Substitutions in a minibinder against an L,D-transpeptidase

Target, an L,D-transpeptidase sequence from Negativicutes: MHGSIIQKQSTVCEPVYAQTAAVHGHQDWGTTYIEVSLKDQQLWLYKDGQCLLQSYLVSGNPTRKHGTPKGIYGLTYKTRNATLSGQGYDSKVKYWMPFNCNVGLHDAPWRSSFGGQIYKSNGSHGCLNLPPANAAKIYKNVDKNTPVIIY

Starting binder, 75 residues: MSREYLVRIARRIMEDILRRRGVNMDLRISRRGDGLSFSLYPSSSSSSSSSSEEIREAIEELEEVLSIFERYLRQ

A model of the two together, with the target as the first chain:
Amino acid sequence: MHGSIIQKQSTVCEPVYAQTAAVHGHQDWGTTYIEVSLKDQQLWLYKDGQCLLQSYLVSGNPTRKHGTPKGIYGLTYKTRNATLSGQGYDSKVKYWMPFNCNVGLHDAPWRSSFGGQIYKSNGSHGCLNLPPANAAKIYKNVDKNTPVIIY
Amino acid sequence: MSREYLVRIARRIMEDILRRRGVNMDLRISRRGDGLSFSLYPSSSSSSSSSSEEIREAIEELEEVLSIFERYLRQ
């Protein structure tokens, strides 16, 4: 087995320990997608075959009326400086990336922490709430039709 | 997105789940009619073994991921 250099970073997902031969059509190396684990309350941004970002998030609570929907989606658009209207409140966000009607990824500057069990008592209304720096990094690297895989 | 690309994404996600759960097994994804199935094989390089409960919970998670991709591929 040929050894791989593993790059360790505190906010980047662990690299998949694999070295694949470039000879056989690695189309996956040239595409971008977002993987979301509702169980782990985390997402991973992959670009050109590399994990660029791992981020904790807060989703909707699946046992409540505003659970984040599982599935495979594509971003419908992205925009900066949006106002998101909820039931009885408005949220101003700097990065808005919807993928299913009014459900999308966005920064949540009003939150002090992310991940864990927060979604159970302080879940979103379905959106994926992200730390502002991470939402910005995702925004810079995604476009319309970027896949979002939520499981 | 092509079928082959989606299968490669599914494999990567499922392998990442196994790693995060500490389940050191090799994954294979195969076609079964119009759907997809997977098999897990013991890894000979692993020095630790997972409990049957950890393996069962990981399998449930893998099944959910595969069903999401299967549903998408059926359209």

The site is a set of target strands bearing Y33, E35, W44, Y46, I72, I149 and Y151, bordered by loops bearing D28, K39 and D40. Binder helices 1 and 2 lie against it. All structures and outcomes here are model predictions, not experimental measurements. Each design is compared with its parent, the best design so far. Below, residues belong to the binder unless marked as the target's.

1. I9A, E61Q and E64Y replace a contact with target Y33 and salt bridges to target K39 and K70. Computed binding goes down sharply. A9 meets target W29, Q61 hydrogen-bonds to target S37 and D40, and Y64 only grazes the lysine. Lost charge pairing and a smaller hydrophobic side chain may both contribute.

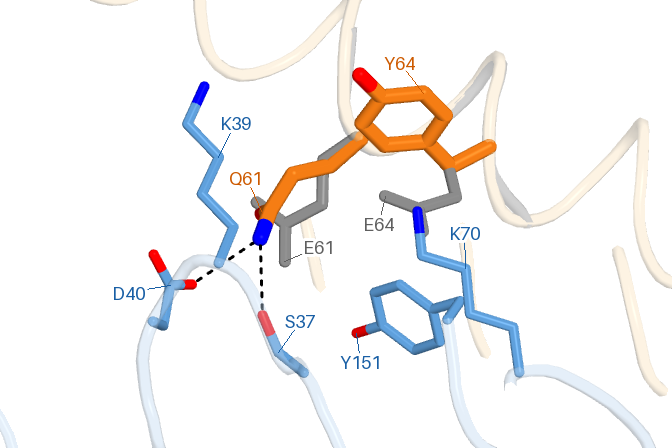
E61Q and E64Y near target S37, K39, D40 and K70, with old side chains gray, new ones orange and target residues blue. Only one of the repeated predictions is pictured each time, with dashes for its possible hydrogen bonds; the description keeps to bonds found in a majority of the models.

2. I9K and I17F change isoleucines resting on target Y33 and Y151, while R19Q alters a residue without stable contacts. The set is expected to hurt greatly. No reliable binding mode emerges, perhaps because lysine puts charge into a hydrophobic contact or phenylalanine crowds it.

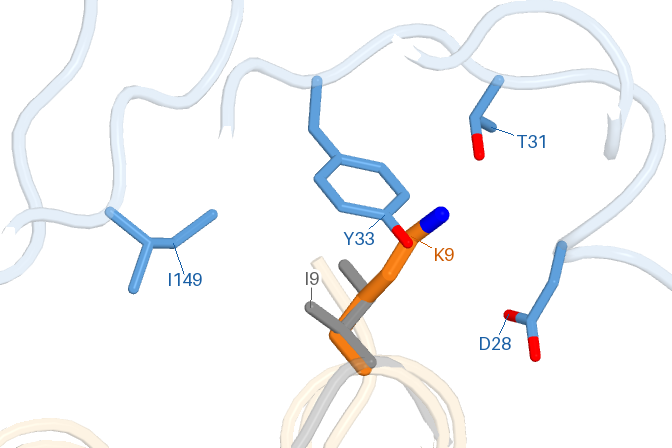
I9K placed on the parent's pose, near target D28, T31, Y33 and I149.

3. R8M, I9R and E64R affect the partners of target D28, Y33 and K70, respectively. Computed binding drops steeply, and the binder cannot be placed with confidence. Salt bridge partners are removed, position 9 is again charged, and R64 could repel the lysine.

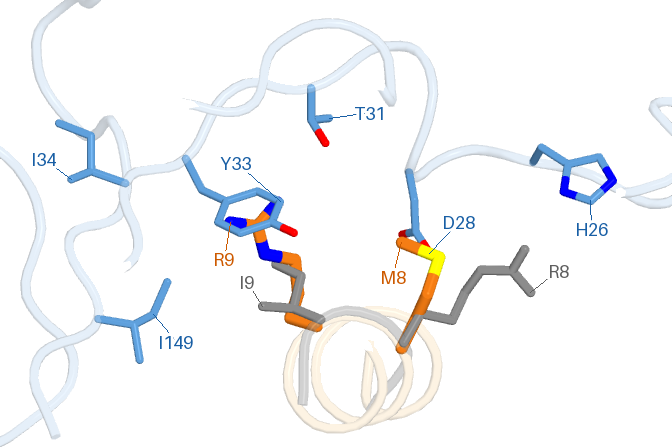
I9R and R8M placed on the parent's pose, near target D28, T31 and Y33.

4. R12N and Y72A shorten side chains lying against target Y46 and I72; S30T is away from the interface. Computed binding goes up, and this design becomes the parent. N12 hydrogen-bonds to target Y33, while A72 only brushes target I72. In the shifted pose, I9 reaches target I149 and D16 packs against target E35, though E61 loses its salt bridge. Shorter side chains may let the helices seat better, but no single substitution can be credited.

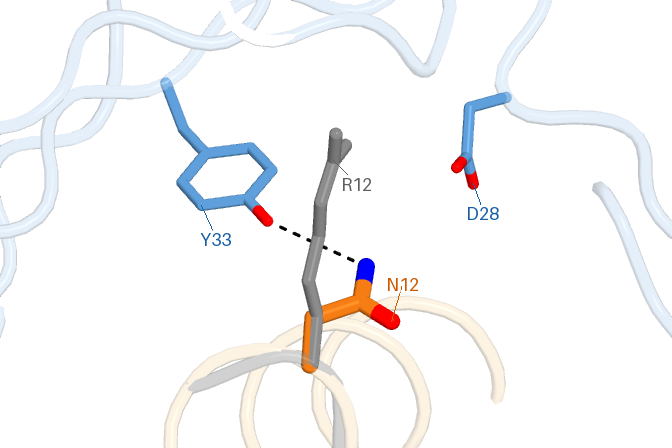
R12N with target D28 and Y33.

5. E4P, I17L and R20Q come next. E4 grazes target V23 and I17 rests on target Y151. R20 bridges to target E35 and D40, lies against target W44 and hydrogen-bonds to target Y151. The prediction is a large fall in binding. L17 keeps its contact and P4 has none, but Q20 hardly reaches the target. Losing the arginine's network is the likeliest cause.

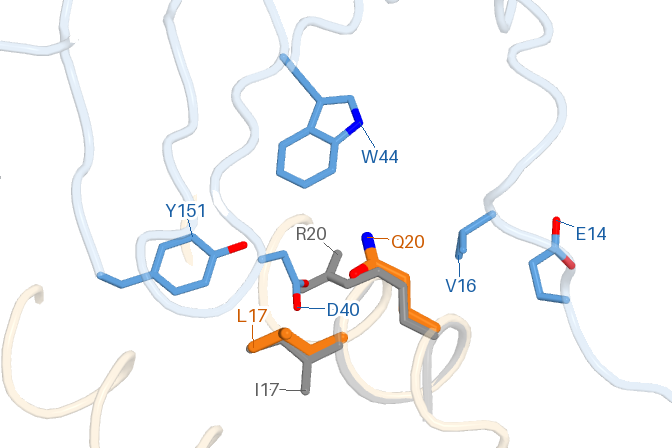
R20Q and I17L near target D40, W44 and Y151.

6. Y5L, R21H and F69Y alter a contact with target T31, a salt bridge to target D40, and packing on target I72 and I149. Computed binding goes far down. L5 and H21 disengage, Y69 only skims target I72, and R20 also loses target D40. The added hydroxyl may suit the hydrophobic patch poorly, and histidine is usually uncharged.

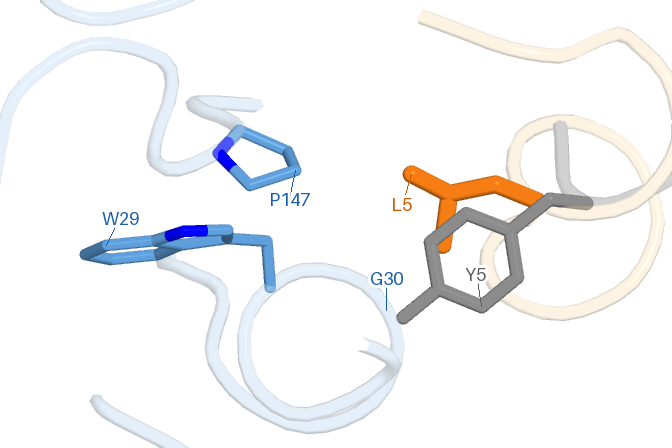
Y5L near target W29, G30 and P147.

7. M1I changes a residue touching target A18 and P147, N12M replaces the hydrogen-bond partner of target Y33, and R71T lies outside the interface. Together they are expected to hurt. I1 retains target P147, and M12 packs on the tyrosine, which may not make up for the lost hydrogen bond.

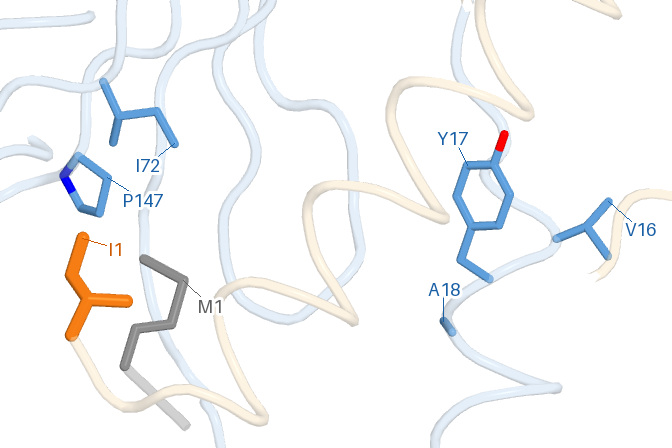
M1I near target A18, I72 and P147.

8. E64W, I68Q and F69L remodel helix 2, where E64 pairs with target K70, I68 covers target G71, I72 and Y151, and F69 covers target I72 and I149. Computed binding goes down heavily, leaving no dependable pose. A polar glutamine in the hydrophobic patch and the missing acid are plausible causes.

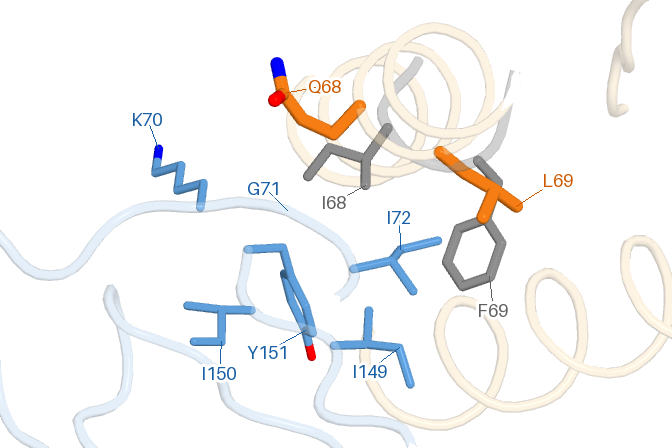
I68Q and F69L placed on the parent's pose, near target I72, I149 and Y151.

9. Y5D, L6Q and F69L replace residues that pack on target T31, graze target I72, and cover target I72 and I149, respectively. This is expected to hurt. D5 and Q6 make no stable contact, and L69 scarcely meets target I72. Reduced hydrophobic coverage probably contributes.

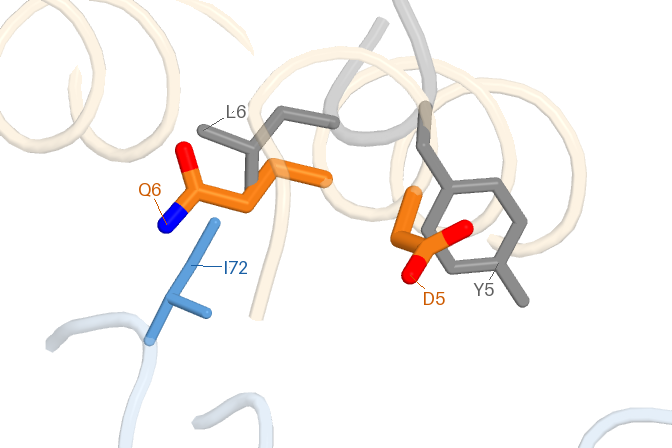
Y5D and L6Q near target I72.

10. E4Q, D16M and V65D are combined. E4 is peripheral, D16 hydrogen-bonds to target Y46 beside target E35, and V65 rests on target Y151. Computed binding falls a long way. Q4 is free, M16 barely reaches target Y46, and D65 stays against target Y151. A lost hydrogen bond and a charge pressed against an aromatic ring could each be costly.

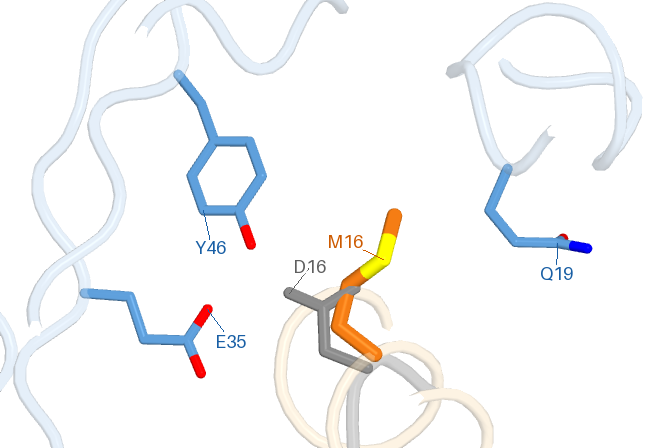
D16M near target Q19, E35 and Y46.

11. I9R, I13A and I68W change the isoleucines packed on target Y33, I149, Y151 and their neighbours. The combination is expected to hurt severely. No trustworthy pose results, plausibly because charge, a cavity and excess bulk enter the hydrophobic centre together.

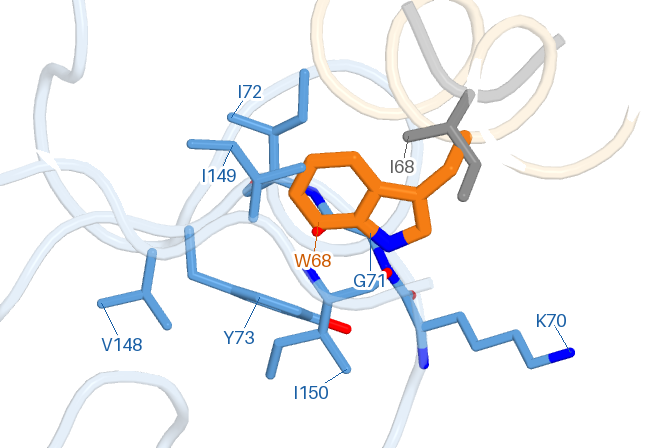
I68W placed on the parent's pose, near target G71, I72 and I149.

12. Y5S and L6W alter contacts with target T31 and, faintly, I72, while R20K replaces the arginine spanning target E35, D40, W44 and Y151. Computed binding goes down greatly, and the binder adopts a different pose. S5 disengages and W6 packs on target I72 and P147. K20 meets target T11 and keeps only target D40 of the old partners, suggesting that charge alone cannot replace arginine's broad, hydrogen-bonding end.

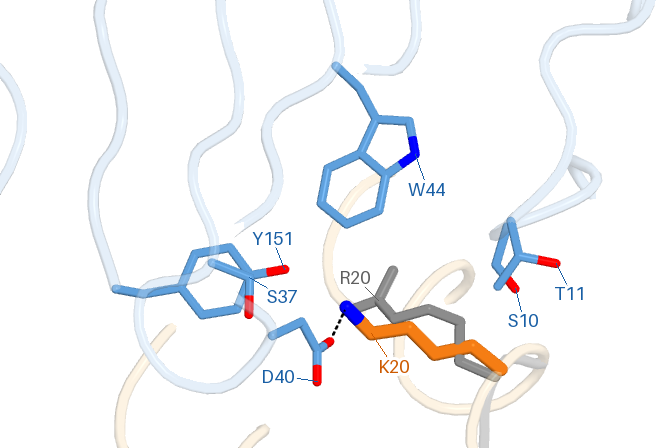
R20K near target T11, D40, W44 and Y151.

13. R3P and L27V change residues without stable target contacts, and Y5M replaces the ring on target T31. These are expected to help, and all are carried into the new parent. P3 and V27 stay off the target, and M5 touches it only lightly, so their contacts do not explain the gain. Proline near a helix start and valine in a strand may favor the binder's own fold.

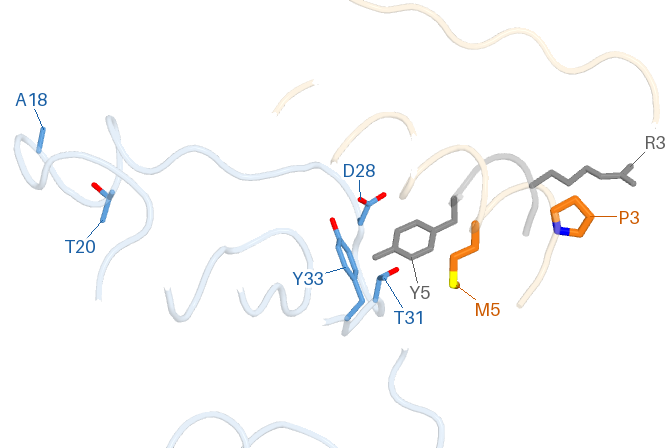
Y5M and R3P near target D28, T31 and Y33.

14. M25L and E54G lie away from the target, while I68V trims the residue on target G71, I72 and Y151. Computed binding goes down. V68 keeps the same partners, so the contacts offer little explanation; looser packing or a glycine destabilizing helix 2 is possible.

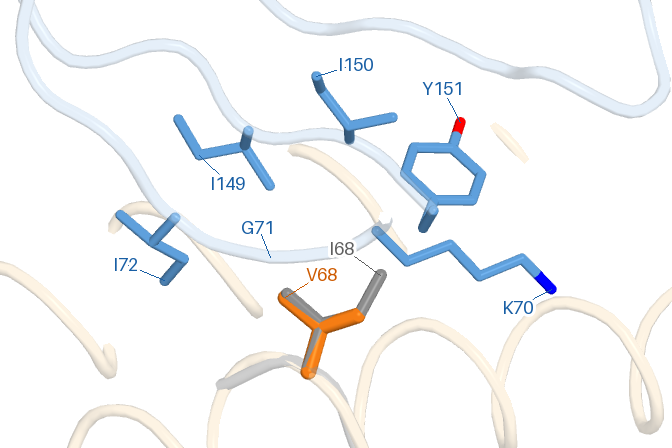
I68V near target G71, I72 and Y151.

15. N12R, R19Q and F69M are introduced. N12 now hydrogen-bonds to target D28 and Y33, R19 grazes target Y46, and F69 covers target I72 and I149. The design is expected to bind less well. R12 turns to target Y46 and the backbone of target G49, Q19 disengages, and M69 keeps the old partners. Losing the asparagine's bonds or the rigid ring may matter.

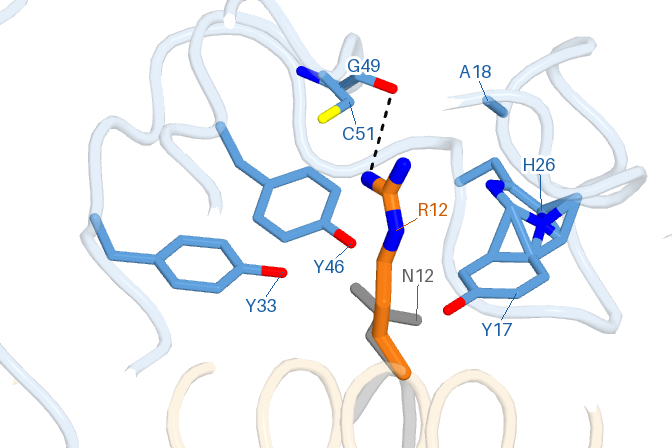
N12R near target Y33, Y46 and G49.

16. I13L reshapes the residue on target E35, I149 and Y151, while D16A and E64K replace the partners of target Y46 and K70. Computed binding declines. L13 trades target Y151 for target Y33, A16 and K64 make only glancing contacts, and R20 and R21 lose target D40. The cost likely comes from this thinner polar network.

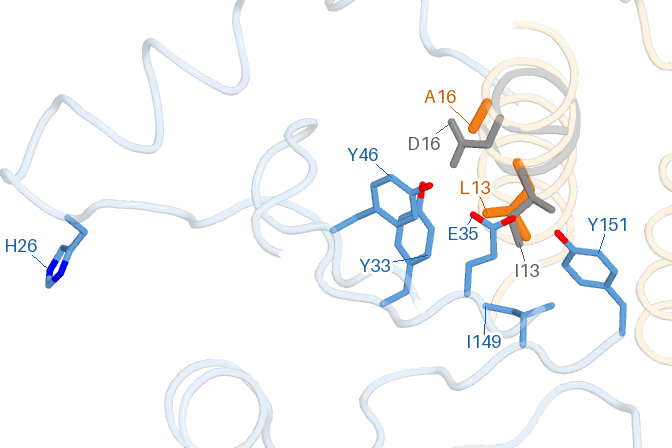
I13L and D16A near target Y33, E35, Y46 and I149.

17. R8V, N12D and I68L change a salt bridge to target D28, hydrogen bonds to target D28 and Y33, and packing around target I72. They are expected to hurt. V8 and D12 move to target W29 and H26, while L68 keeps its partners. Removing a positive charge and adding a negative one probably disfavors the approach to target D28.

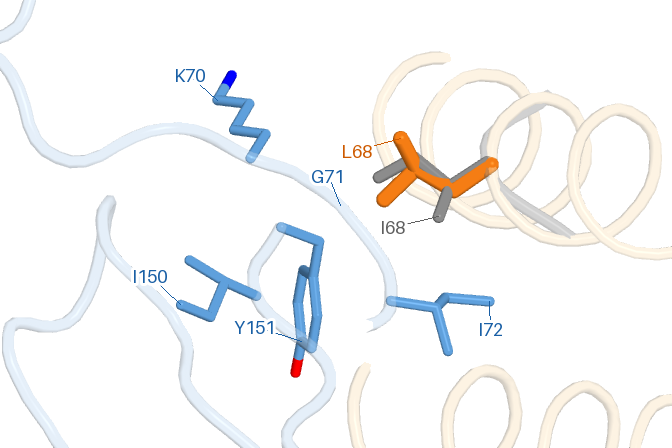
I68L near target G71, I72 and Y151.

18. M1L, N12R and D16H alter the residues meeting target P147, target D28 and Y33, and target E35 and Y46. Computed binding is essentially unchanged, and the parent is kept. L1 holds its contact and R12 touches only lightly. H16 hydrogen-bonds to target E35 and Y46 and packs on target W44. Relief of the acid–acid repulsion may offset the bonds lost at position 12.

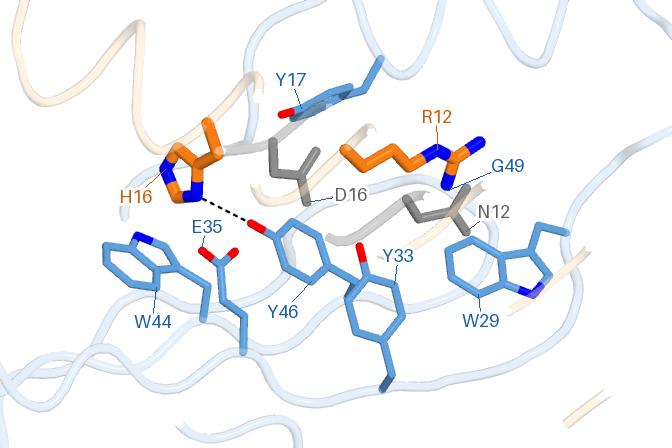
D16H and N12R near target Y33, E35, W44 and Y46.

19. L6M and E61H change residues that graze target I72 and target K39 and Y151, and E15K replaces the hydrogen-bond partner of target H26. Computed binding goes down. H61 packs more closely, but M6 and K15 disengage, N12 loses target Y33, and R20 loses target D40. These polar losses seem to outweigh the new packing.

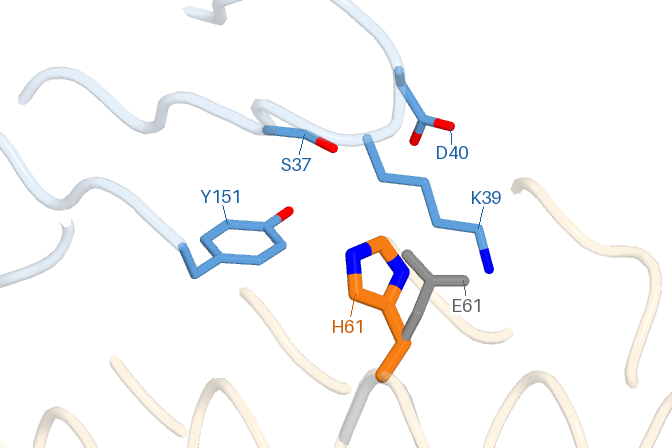
E61H near target K39, D40 and Y151.

Design 13 is the best overall, with a confidently modelled interface and much better predicted binding than the start. It carries R3P, Y5M, R12N, L27V, S30T and Y72A.

Final binder: MSPEMLVRIARNIMEDILRRRGVNMDVRITRRGDGLSFSLYPSSSSSSSSSSEEIREAIEELEEVLSIFERALRQ

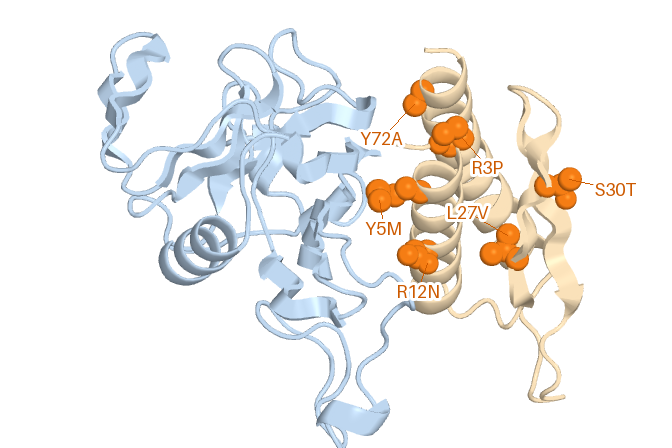
The final complex, with the target pale blue, the binder pale orange and side chains that differ from the start as orange spheres.

Because substitutions always come in groups, preferences at single positions are inferences. The predictions favor a hydrophobic centre of I9, I13, I17, V65, I68 and F69 over target Y33, I72, I149 and Y151. Charged, polar or oversized replacements there belong to designs that fare badly, and even conservative swaps bring no gain.

Around that centre, the predictions favor arginine at position 20 for target E35, D40, W44 and Y151, positive residues at 8 and 21 for target D28 and D40, and an acid at 64 for target K70. Short hydrogen-bonding side chains suit position 12 (asparagine, facing target D28 and Y33) and position 16 (aspartate or possibly histidine, facing target Y46), with E15 reaching target H26. The tyrosines at 5 and 72 appear dispensable. The changes to avoid are those that put charge in the centre or give up the surrounding salt bridges and hydrogen bonds.